Researcher: The target is a putative oxidoreductase from Dermatophilaceae, possibly just one domain of it.

Target sequence: MSVETAYEDVCALTELLPERAAAAWVGGAQVALVRLLDDSVYAVAQHDPFSGANVMSRGIVGSAIVDGEQVPTLQSPMYKQAFDVRTGVCLTDPAVALATWPVQVCEGRVCVARAPHAGASLDASTSSATAVTEAG

Starting minibinder: DDFDYYYVIFNGEPFETKEDNLLKVVELLAKENGIKKKYILQFDEDDGNYYAKNSPFTFKRKR

The predicted pose of the binder on its target:
């Protein structure tokens, strides 16, 4: 079976507001799209793992310093946890992460992969341990 | 304190759903009506409502 990643054409870049998030349906999942000032676009899960609800697109886009690097963040509207939009990792609880999706912006169109990146899912805290248990 | 209910209004007809399902309802209605365009939803903190730009969908917060 081919490992080909299929993308959905979701919206025009101009439909996204800079430094804001919007919600989209991609591949049967609710995804929060974040457009930054440099026109980069990131896709993270709309599902907030702390509140249990699909509300991440209501969150605040911002930035934080992580290991001396400024990283773009999306802060939950409910419980204020901030997530690195590139990796999905919660800055205050690294064991928790939002799933993230590959995004391509081409000729003014935002295309999002139908499947999230491996290892960035909500199941990452439980699913990855089995492959390495003998080492530990 | 919980997530609100909304009406998704399409062709003048309201479809009641919980906030968690807004996108699902929009996707289903578009599909059932042969609309292949994807829509994105944005939330406005000032009025507490959602908007789908360039779409036939409007939203009304229930209460």
């Amino acid at each position: 079976m081919s490992v080909e990643t299929a993308y959905e054409d979701v919206c025009a870049l101009t439909e996204l507001l800079p430094e804001r998030a919007a919600a989209a349906w991609v591949g049967g999942a609710q995804v929060a799209l974040v457009r930054l000032l440099d026109d980069s676009v990131y896709a993270v899960a709309q599902h907030d793992p702390f509140s249990g609800a699909n509300v991440m697109s209501r969150g605040i886009v911002g930035s934080a310093i992580v290991d001396g690097e400024q990283v773009p963040t999306l802060q939950s509207p409910m419980y204020k946890q901030a997530f690195d939009v590139r990796t999905g990792v919660c800055l205050t609880d690294p064991a928790v992460a939002l799933a993230t999706w590959p995004v391509q912006v081409c000729e003014g169109r935002v295309c999002v992969a139908r499947a999230p990146h491996a290892g960035a899912s909500l199941d990452a805290s439980t699913s990855s341990a089995t492959a390495v248990t003998e080492a530990g | 304190d919980d997530f609100d209910y909304y009406y998704v209004i399409f062709n003048g007809e309201p479809f009641e759903t919980k906030e968690d399902n807004l996108l699902k309802v929009v996707e289903l209605l578009a599909k059932e009506n042969g609309i292949k365009k994807k829509y994105i939803l944005q939330f406005d903190e000032d009025d507490g409502n959602y908007y789908a730009k360039n779409s036939p969908f409007t939203f009304k917060r229930k209460r």

All structures and binding effects here are predicted by computation, not measured in a laboratory.

What happens with D20→N, in a binder loop?

Modeller: It ranks better than the start and becomes the incumbent. D20 hydrogen-bonds to the backbone of target N54, and its own backbone bonds to target Q30. N20 keeps both links, adds hydrogen bonds to target G52 and N54, and rests against A53 and N54. An amide can donate hydrogen bonds as well as accept them, which probably suits this loop's backbone better than a carboxylate does.

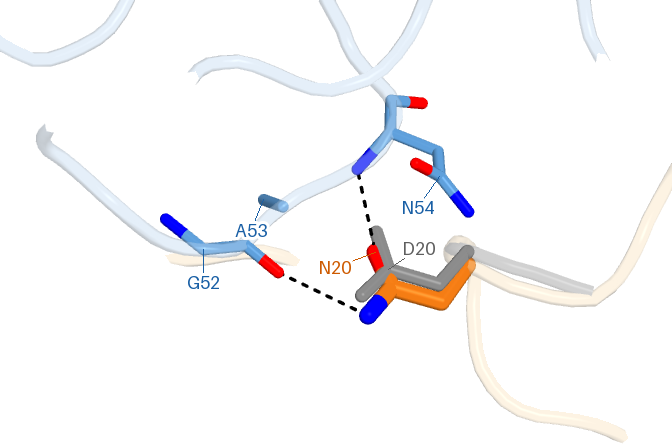
D20→N beside target G52, A53 and N54, with the old binder laid onto the new pose, the old side chain gray, the new one orange and target residues blue. Throughout, dashed lines are the polar contacts of just the one model drawn; the discussion ignores those that don't recur across predictions.

Researcher: What about F15→A in the binder's second strand, with L23→A in its first helix?

Modeller: The pair scores level with the incumbent and is not kept. Position 15 has no lasting contact with the target in either form. Binder L23 lies against target A23, A24 and Q30, and alanine still reaches the last two. Meanwhile binder K38 gains packing on target E8, and I40 on target L16. The leucine's full bulk seems dispensable in this setting.

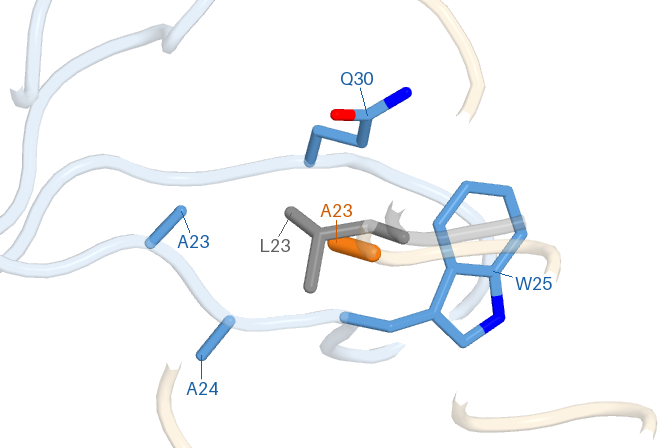
Binder L23→A with target A23, A24, W25 and Q30.

Researcher: And G48→E, in the binder's fourth strand?

Modeller: The ranking is essentially unchanged, so G48 stays. Neither residue makes steady contact with the target, and the added charge has no evident partner there.

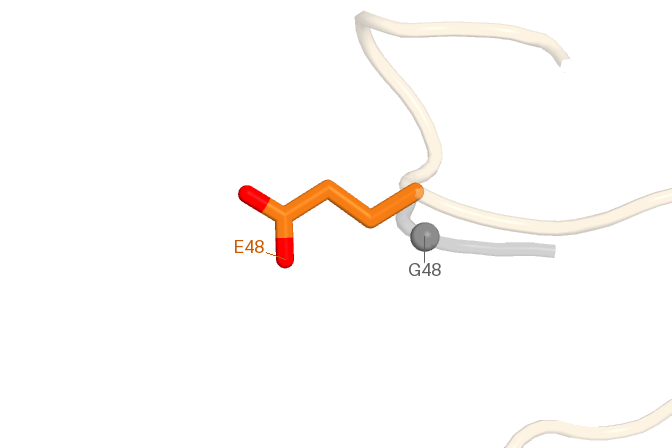
G48→E, with no target residue near enough to draw.

Researcher: How does the binder fare with K24→E in the first helix and Y50→S in the fourth strand?

Modeller: That variant ranks far worse. Position 24 touches target W25 with either charge, but serine loses the contact Y50 makes with target R58. Binder K38 also loses its packing on target V10 and its hydrogen bond to the W25 backbone, although L23 now reaches W25. Aromatic rings pair well with arginine, so I suspect the missing tyrosine, but this variant alone cannot separate the replacements.

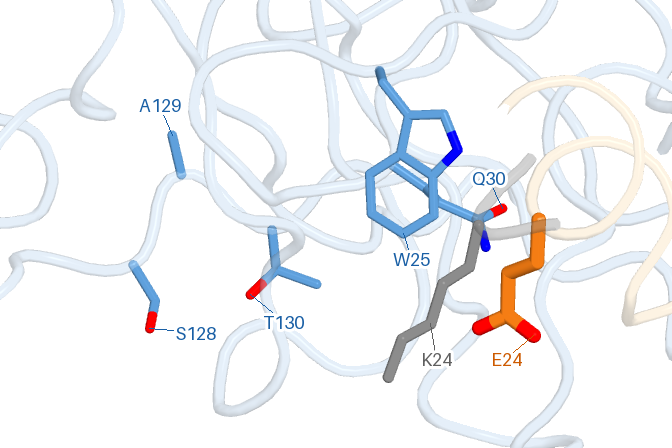
K24→E with target W25, Q30, S128, A129 and T130.

Researcher: What does K38→Y do in its binder loop?

Modeller: It scores below the incumbent. K38 forms a salt bridge with target E8, lies against V10 and hydrogen-bonds to the backbone of W25. Tyrosine touches all three and hydrogen-bonds to E8, but gives up the charge pairing and the backbone bond. The added ring surface apparently does not make up for them.

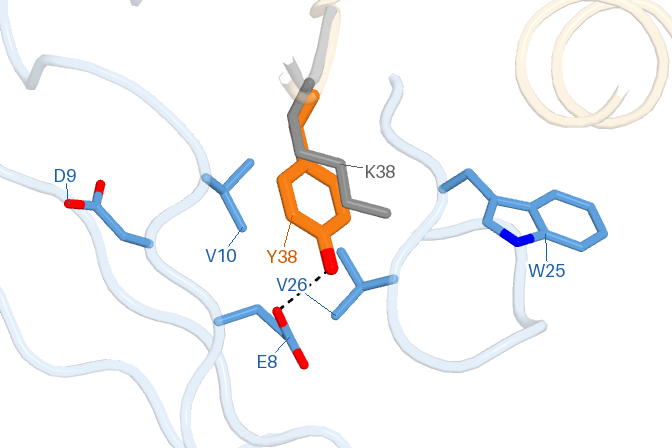
K38→Y with target E8, D9, V10, W25 and V26.

Researcher: Suppose the binder takes K24→E on its own.

Modeller: It ranks about the same, and the incumbent stands. Glutamate leans on target W25 as lysine does, so charge seems to matter little here. That points to Y50→S as the cause of the earlier drop, whether alone or through the combination.

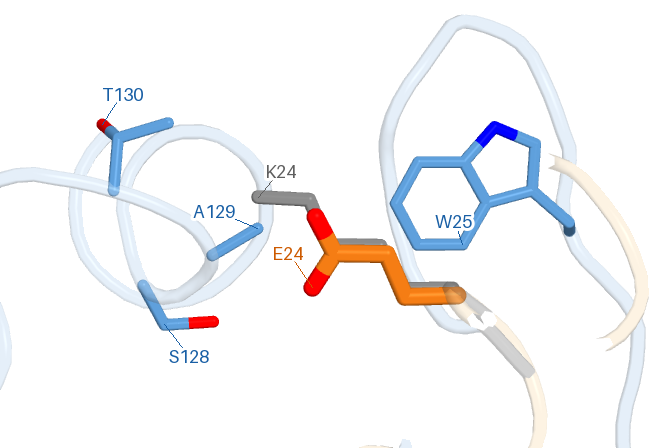
K24→E with target W25, S128, A129 and T130.

Researcher: What about F3→W in the binder's opening loop, with L28→A in the first helix?

Modeller: Together they rank worse. F3 sits on target A53, and tryptophan covers both A53 and G52, so the contacts don't explain the decline. Position 28 has no steady target contact before or after. Trimming that leucine might loosen the binder's own packing, or the larger ring might fit awkwardly.

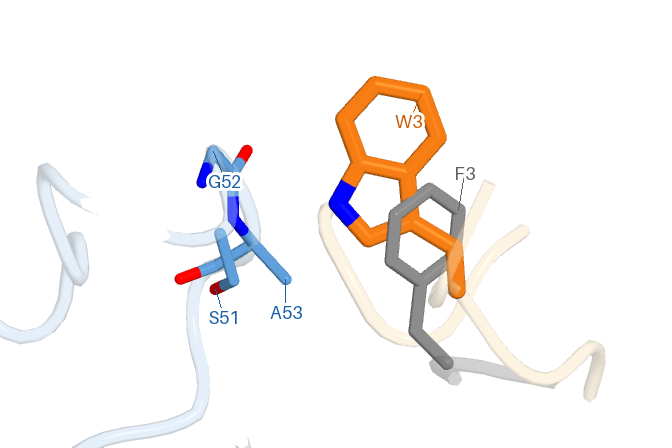
F3→W with target S51, G52 and A53.

Researcher: How about D4→N in the opening loop and Q42→H in the binder's third strand?

Modeller: This variant scores above the incumbent and replaces it, so N4 and H42 join N20. D4 makes no steady contact, while N4 just grazes target R58. H42 preserves the glutamine's hydrogen bond to the backbone of target E15 and adds packing on A22, which binder I40 now leaves. Binder E19 also settles against target R58. A ring that both packs and hydrogen-bonds plausibly suits the spot, but neither replacement can be credited separately.

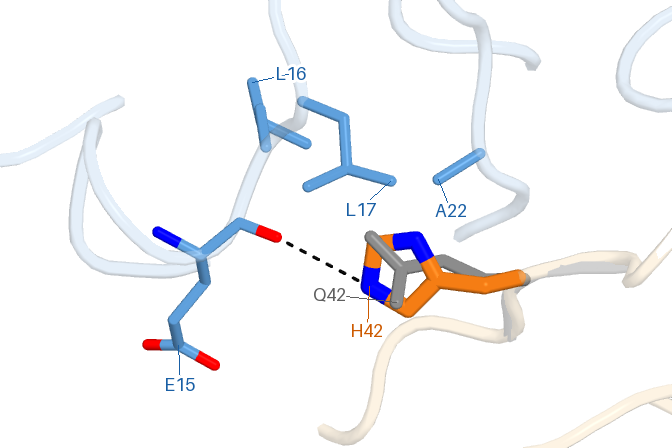
Q42→H with target E15, L16, L17 and A22.

Researcher: What comes of F43→V, in the same strand?

Modeller: It ranks worse. Valine still touches target R58, and binder Y6 and the G48 backbone gain hydrogen bonds to that arginine, but binder E19 stops packing against it. Phenylalanine presumably gives the flat, charged end of arginine a broad face that valine cannot supply.

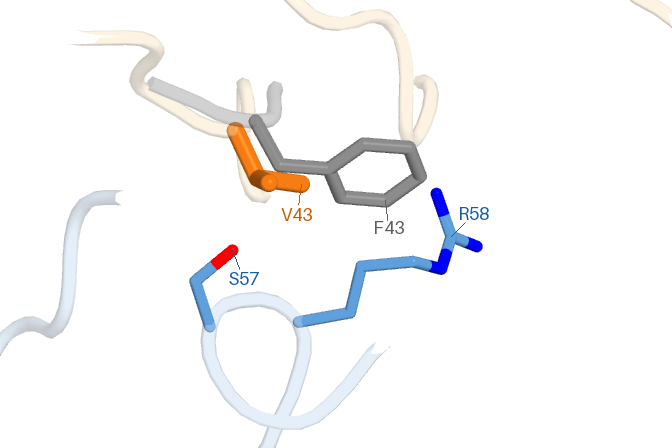
F43→V with target S57 and R58.

Researcher: And F3→L together with L41→P, in the binder's third strand?

Modeller: The variant scores far below the incumbent, and its placement on the target is too uncertain to read new contacts. In the incumbent, F3 covers target G52 and A53, and L41 makes a backbone-to-backbone hydrogen bond with target A23. Proline lacks the backbone NH and fits strands poorly, so it could disrupt that pairing, though the loss of the F3 ring may contribute too.

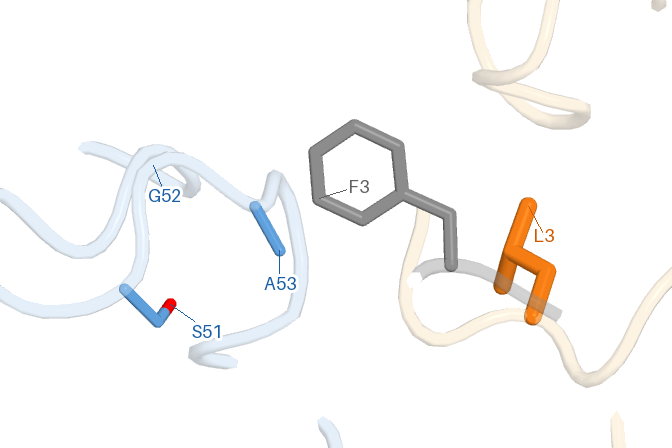
F3→L with target S51, G52 and A53, the variant laid onto the earlier design's pose.

Researcher: What if the binder takes F3→M and F43→L?

Modeller: The result ranks far worse. M3 retains contact with target A53 but not G52. L43 still meets target R58, while binder E19 again loses its packing there. Both replacements are hydrophobic, which suggests that a greasy chain is no substitute for a flat ring at one or both sites.

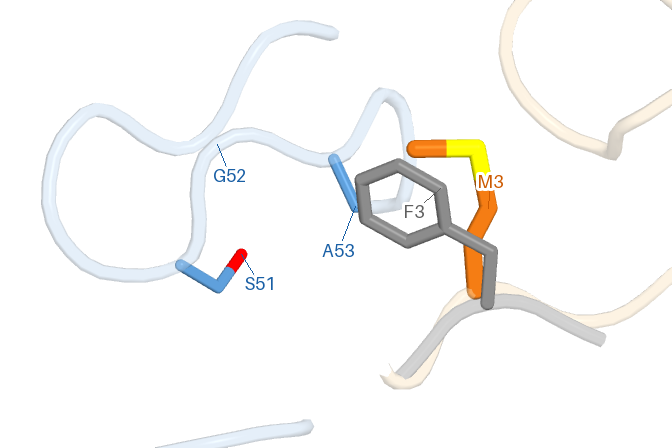
F3→M with target S51, G52 and A53.

Researcher: How do binder L23→H and the loop replacement Y39→V turn out?

Modeller: They score far below the incumbent. Histidine keeps the leucine's contacts with target A23, A24 and Q30, reaches W25 and hydrogen-bonds to Q30. Y39 only brushes target A23 and A24, and valine brushes A23 alone. The binder shifts, however: I40 gains target A24, but F3 leaves A53 and E19 loses its packing on V55 and R58. The local gains seem to come at the expense of the overall fit, and either replacement could be responsible.

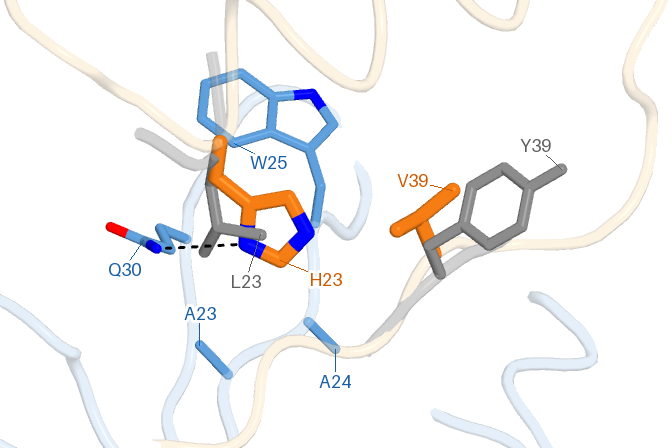
Binder L23→H and Y39→V with target A23, A24, W25 and Q30.

Researcher: What does the binder's K38→S give?

Modeller: A variant that ranks worse. Serine keeps the contact with target V10 and the bond to the W25 backbone, but the salt bridge to E8 becomes a hydrogen bond. The binder moves, making new contacts with target R58, Q30 and N54, while F3 leaves A53, E19 leaves V55 and N20 loses its bond to Q30. Serine and tyrosine both hydrogen-bond to E8 and both fall short, so the positive charge is probably what counts.

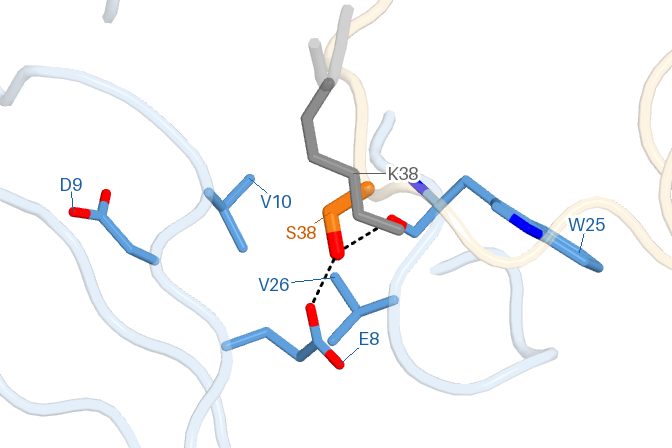
K38→S with target E8, D9, V10, W25 and V26.

Researcher: And F43→E, back in the binder's third strand?

Modeller: It scores below the incumbent. Glutamate touches target R58, as phenylalanine does, and adds a salt bridge. Yet binder E19 loses its packing on V55 and R58, and binder R61 comes close to the like charge of R58. As with valine, removing the ring appears to disturb the arrangement around this arginine, and a new ion pair does not compensate.

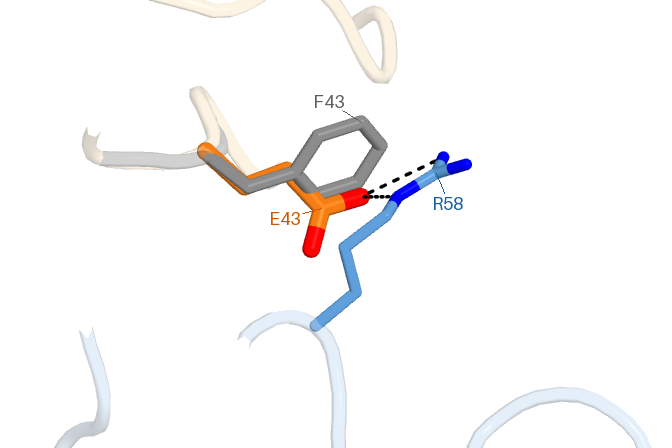
F43→E with target R58.

Researcher: What about E19→R in a binder loop, combined with L23→F?

Modeller: That combination ranks far worse. R19 still touches target V55, but the glutamate's salt bridge to R58 gives way to two positive charges close together. F23 keeps the leucine's contacts and adds target W25. Binder N20 gains a hydrogen bond to target N54 but loses G52 and A53, and F3 also leaves A53. Repulsion is a likely cause, though the bulkier ring may share the blame.

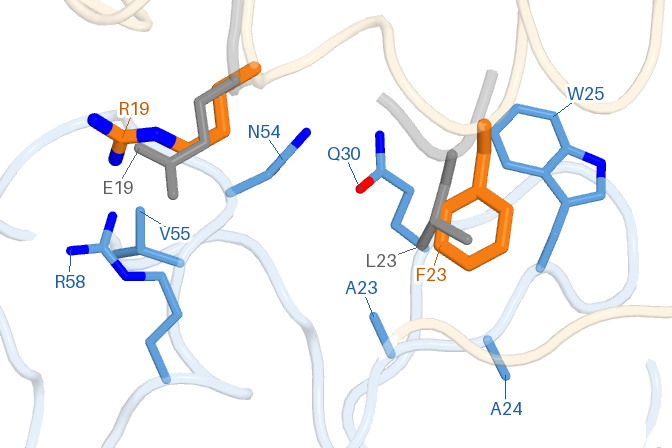
Binder L23→F and E19→R with target A23, A24, W25, Q30, N54, V55 and R58.

Researcher: How does the binder do with F3→D alone?

Modeller: It ranks worse. The phenylalanine's contacts with target G52 and A53 disappear, aspartate makes no lasting ones, and binder E19 loses its packing on target R58. Glycine and alanine offer a short acid no charged partner, whereas a ring can lie across them. This single replacement supports a role for F3 that the paired ones could only suggest.

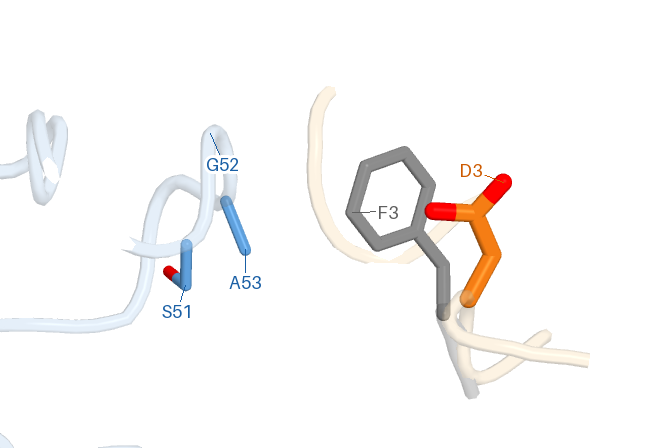
F3→D with target S51, G52 and A53.

Researcher: What happens with binder N21→D, in a loop, and binder A30→K, in the first helix?

Modeller: The pair scores above the incumbent, and both are carried forward. N21 only skims target Q30, and D21 has no steady contact, nor does binder position 30 in either form. Elsewhere, binder K38 gains packing on target E8 but loses its bond to the W25 backbone, and I40 takes over target A22 from H42. These exchanges don't clearly explain the gain. An acid near the start of a helix and a lysine toward its end could stabilize the binder itself, but that is conjecture.

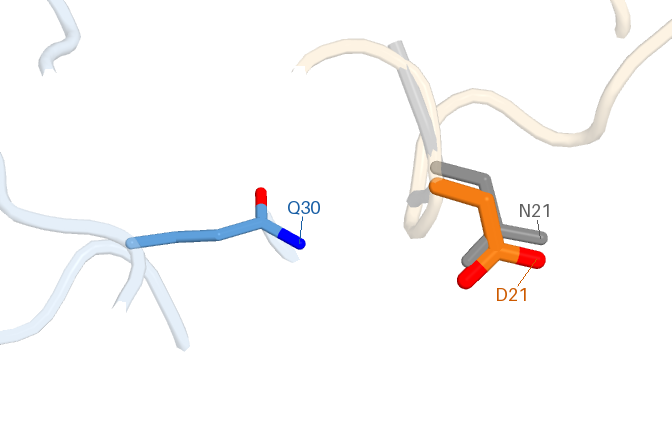
N21→D with target Q30.

Researcher: And the binder's helix neighbours L23→S and K24→L?

Modeller: They rank worse, so the incumbent stays. L23 spans target A23, A24, W25 and Q30, whereas serine keeps only W25 and Q30. L24 touches W25 as lysine does, and binder H42 regains target A22. Since alanine is tolerated at 23 in an earlier pair, small size alone is an unlikely explanation. Serine's polarity or weaker helix preference may matter, as may the leucine at 24.

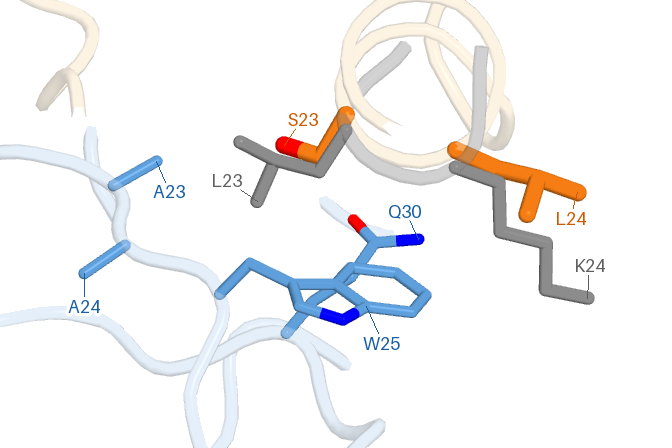
Binder L23→S and K24→L with target A23, A24, W25 and Q30.

Researcher: Which design is best overall?

Modeller: The one carrying D4→N, D20→N, N21→D, A30→K and Q42→H. It ranks far better than the start, and its interface is predicted with confidence.

Final sequence: DDFNYYYVIFNGEPFETKENDLLKVVELLKKENGIKKKYILHFDEDDGNYYAKNSPFTFKRKR

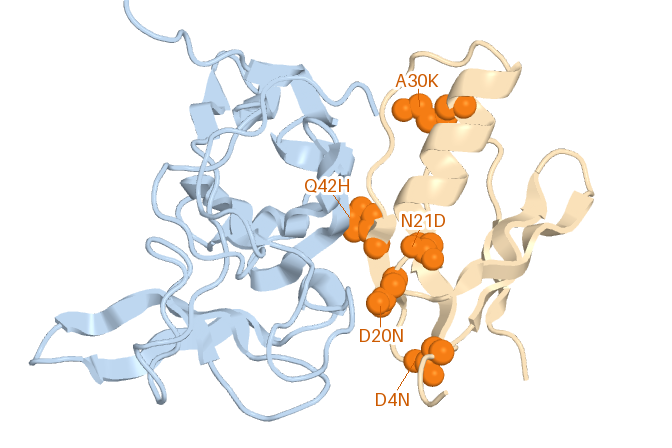
The final complex, with the target pale blue, the binder pale orange and the side chains that differ from the start as orange spheres.

Researcher: What does this target want from a binder?

Modeller: Around the target's G52 to N54 loop, the predictions favor asparagine at binder position 20 for backbone hydrogen bonds, and phenylalanine at 3 to cover A53. At target R58, they favor phenylalanine at 43 and probably an acid at 19. Tyrosine at 50 also seems worth keeping, although it is not among the final design's contacts. Target E8 is best met by lysine at 38.

Binder I40 packs against target C11, E15 and A22, the L41 backbone pairs with target A23, and H42 hydrogen-bonds to the E15 backbone. Binder L23, K24 and E27 lie against target W25, with a modest nonpolar side chain apparently suiting 23 and either charge tolerated at 24.

The predictions argue against losing the rings at 3 and 43 or the charge at 38. With less certainty, because they appear only in pairs, they also disfavor proline at 41, arginine at 19, serine at 50, and bulky or polar residues at 23. An extra local contact is no guarantee of better predicted binding, especially when established contacts elsewhere are lost.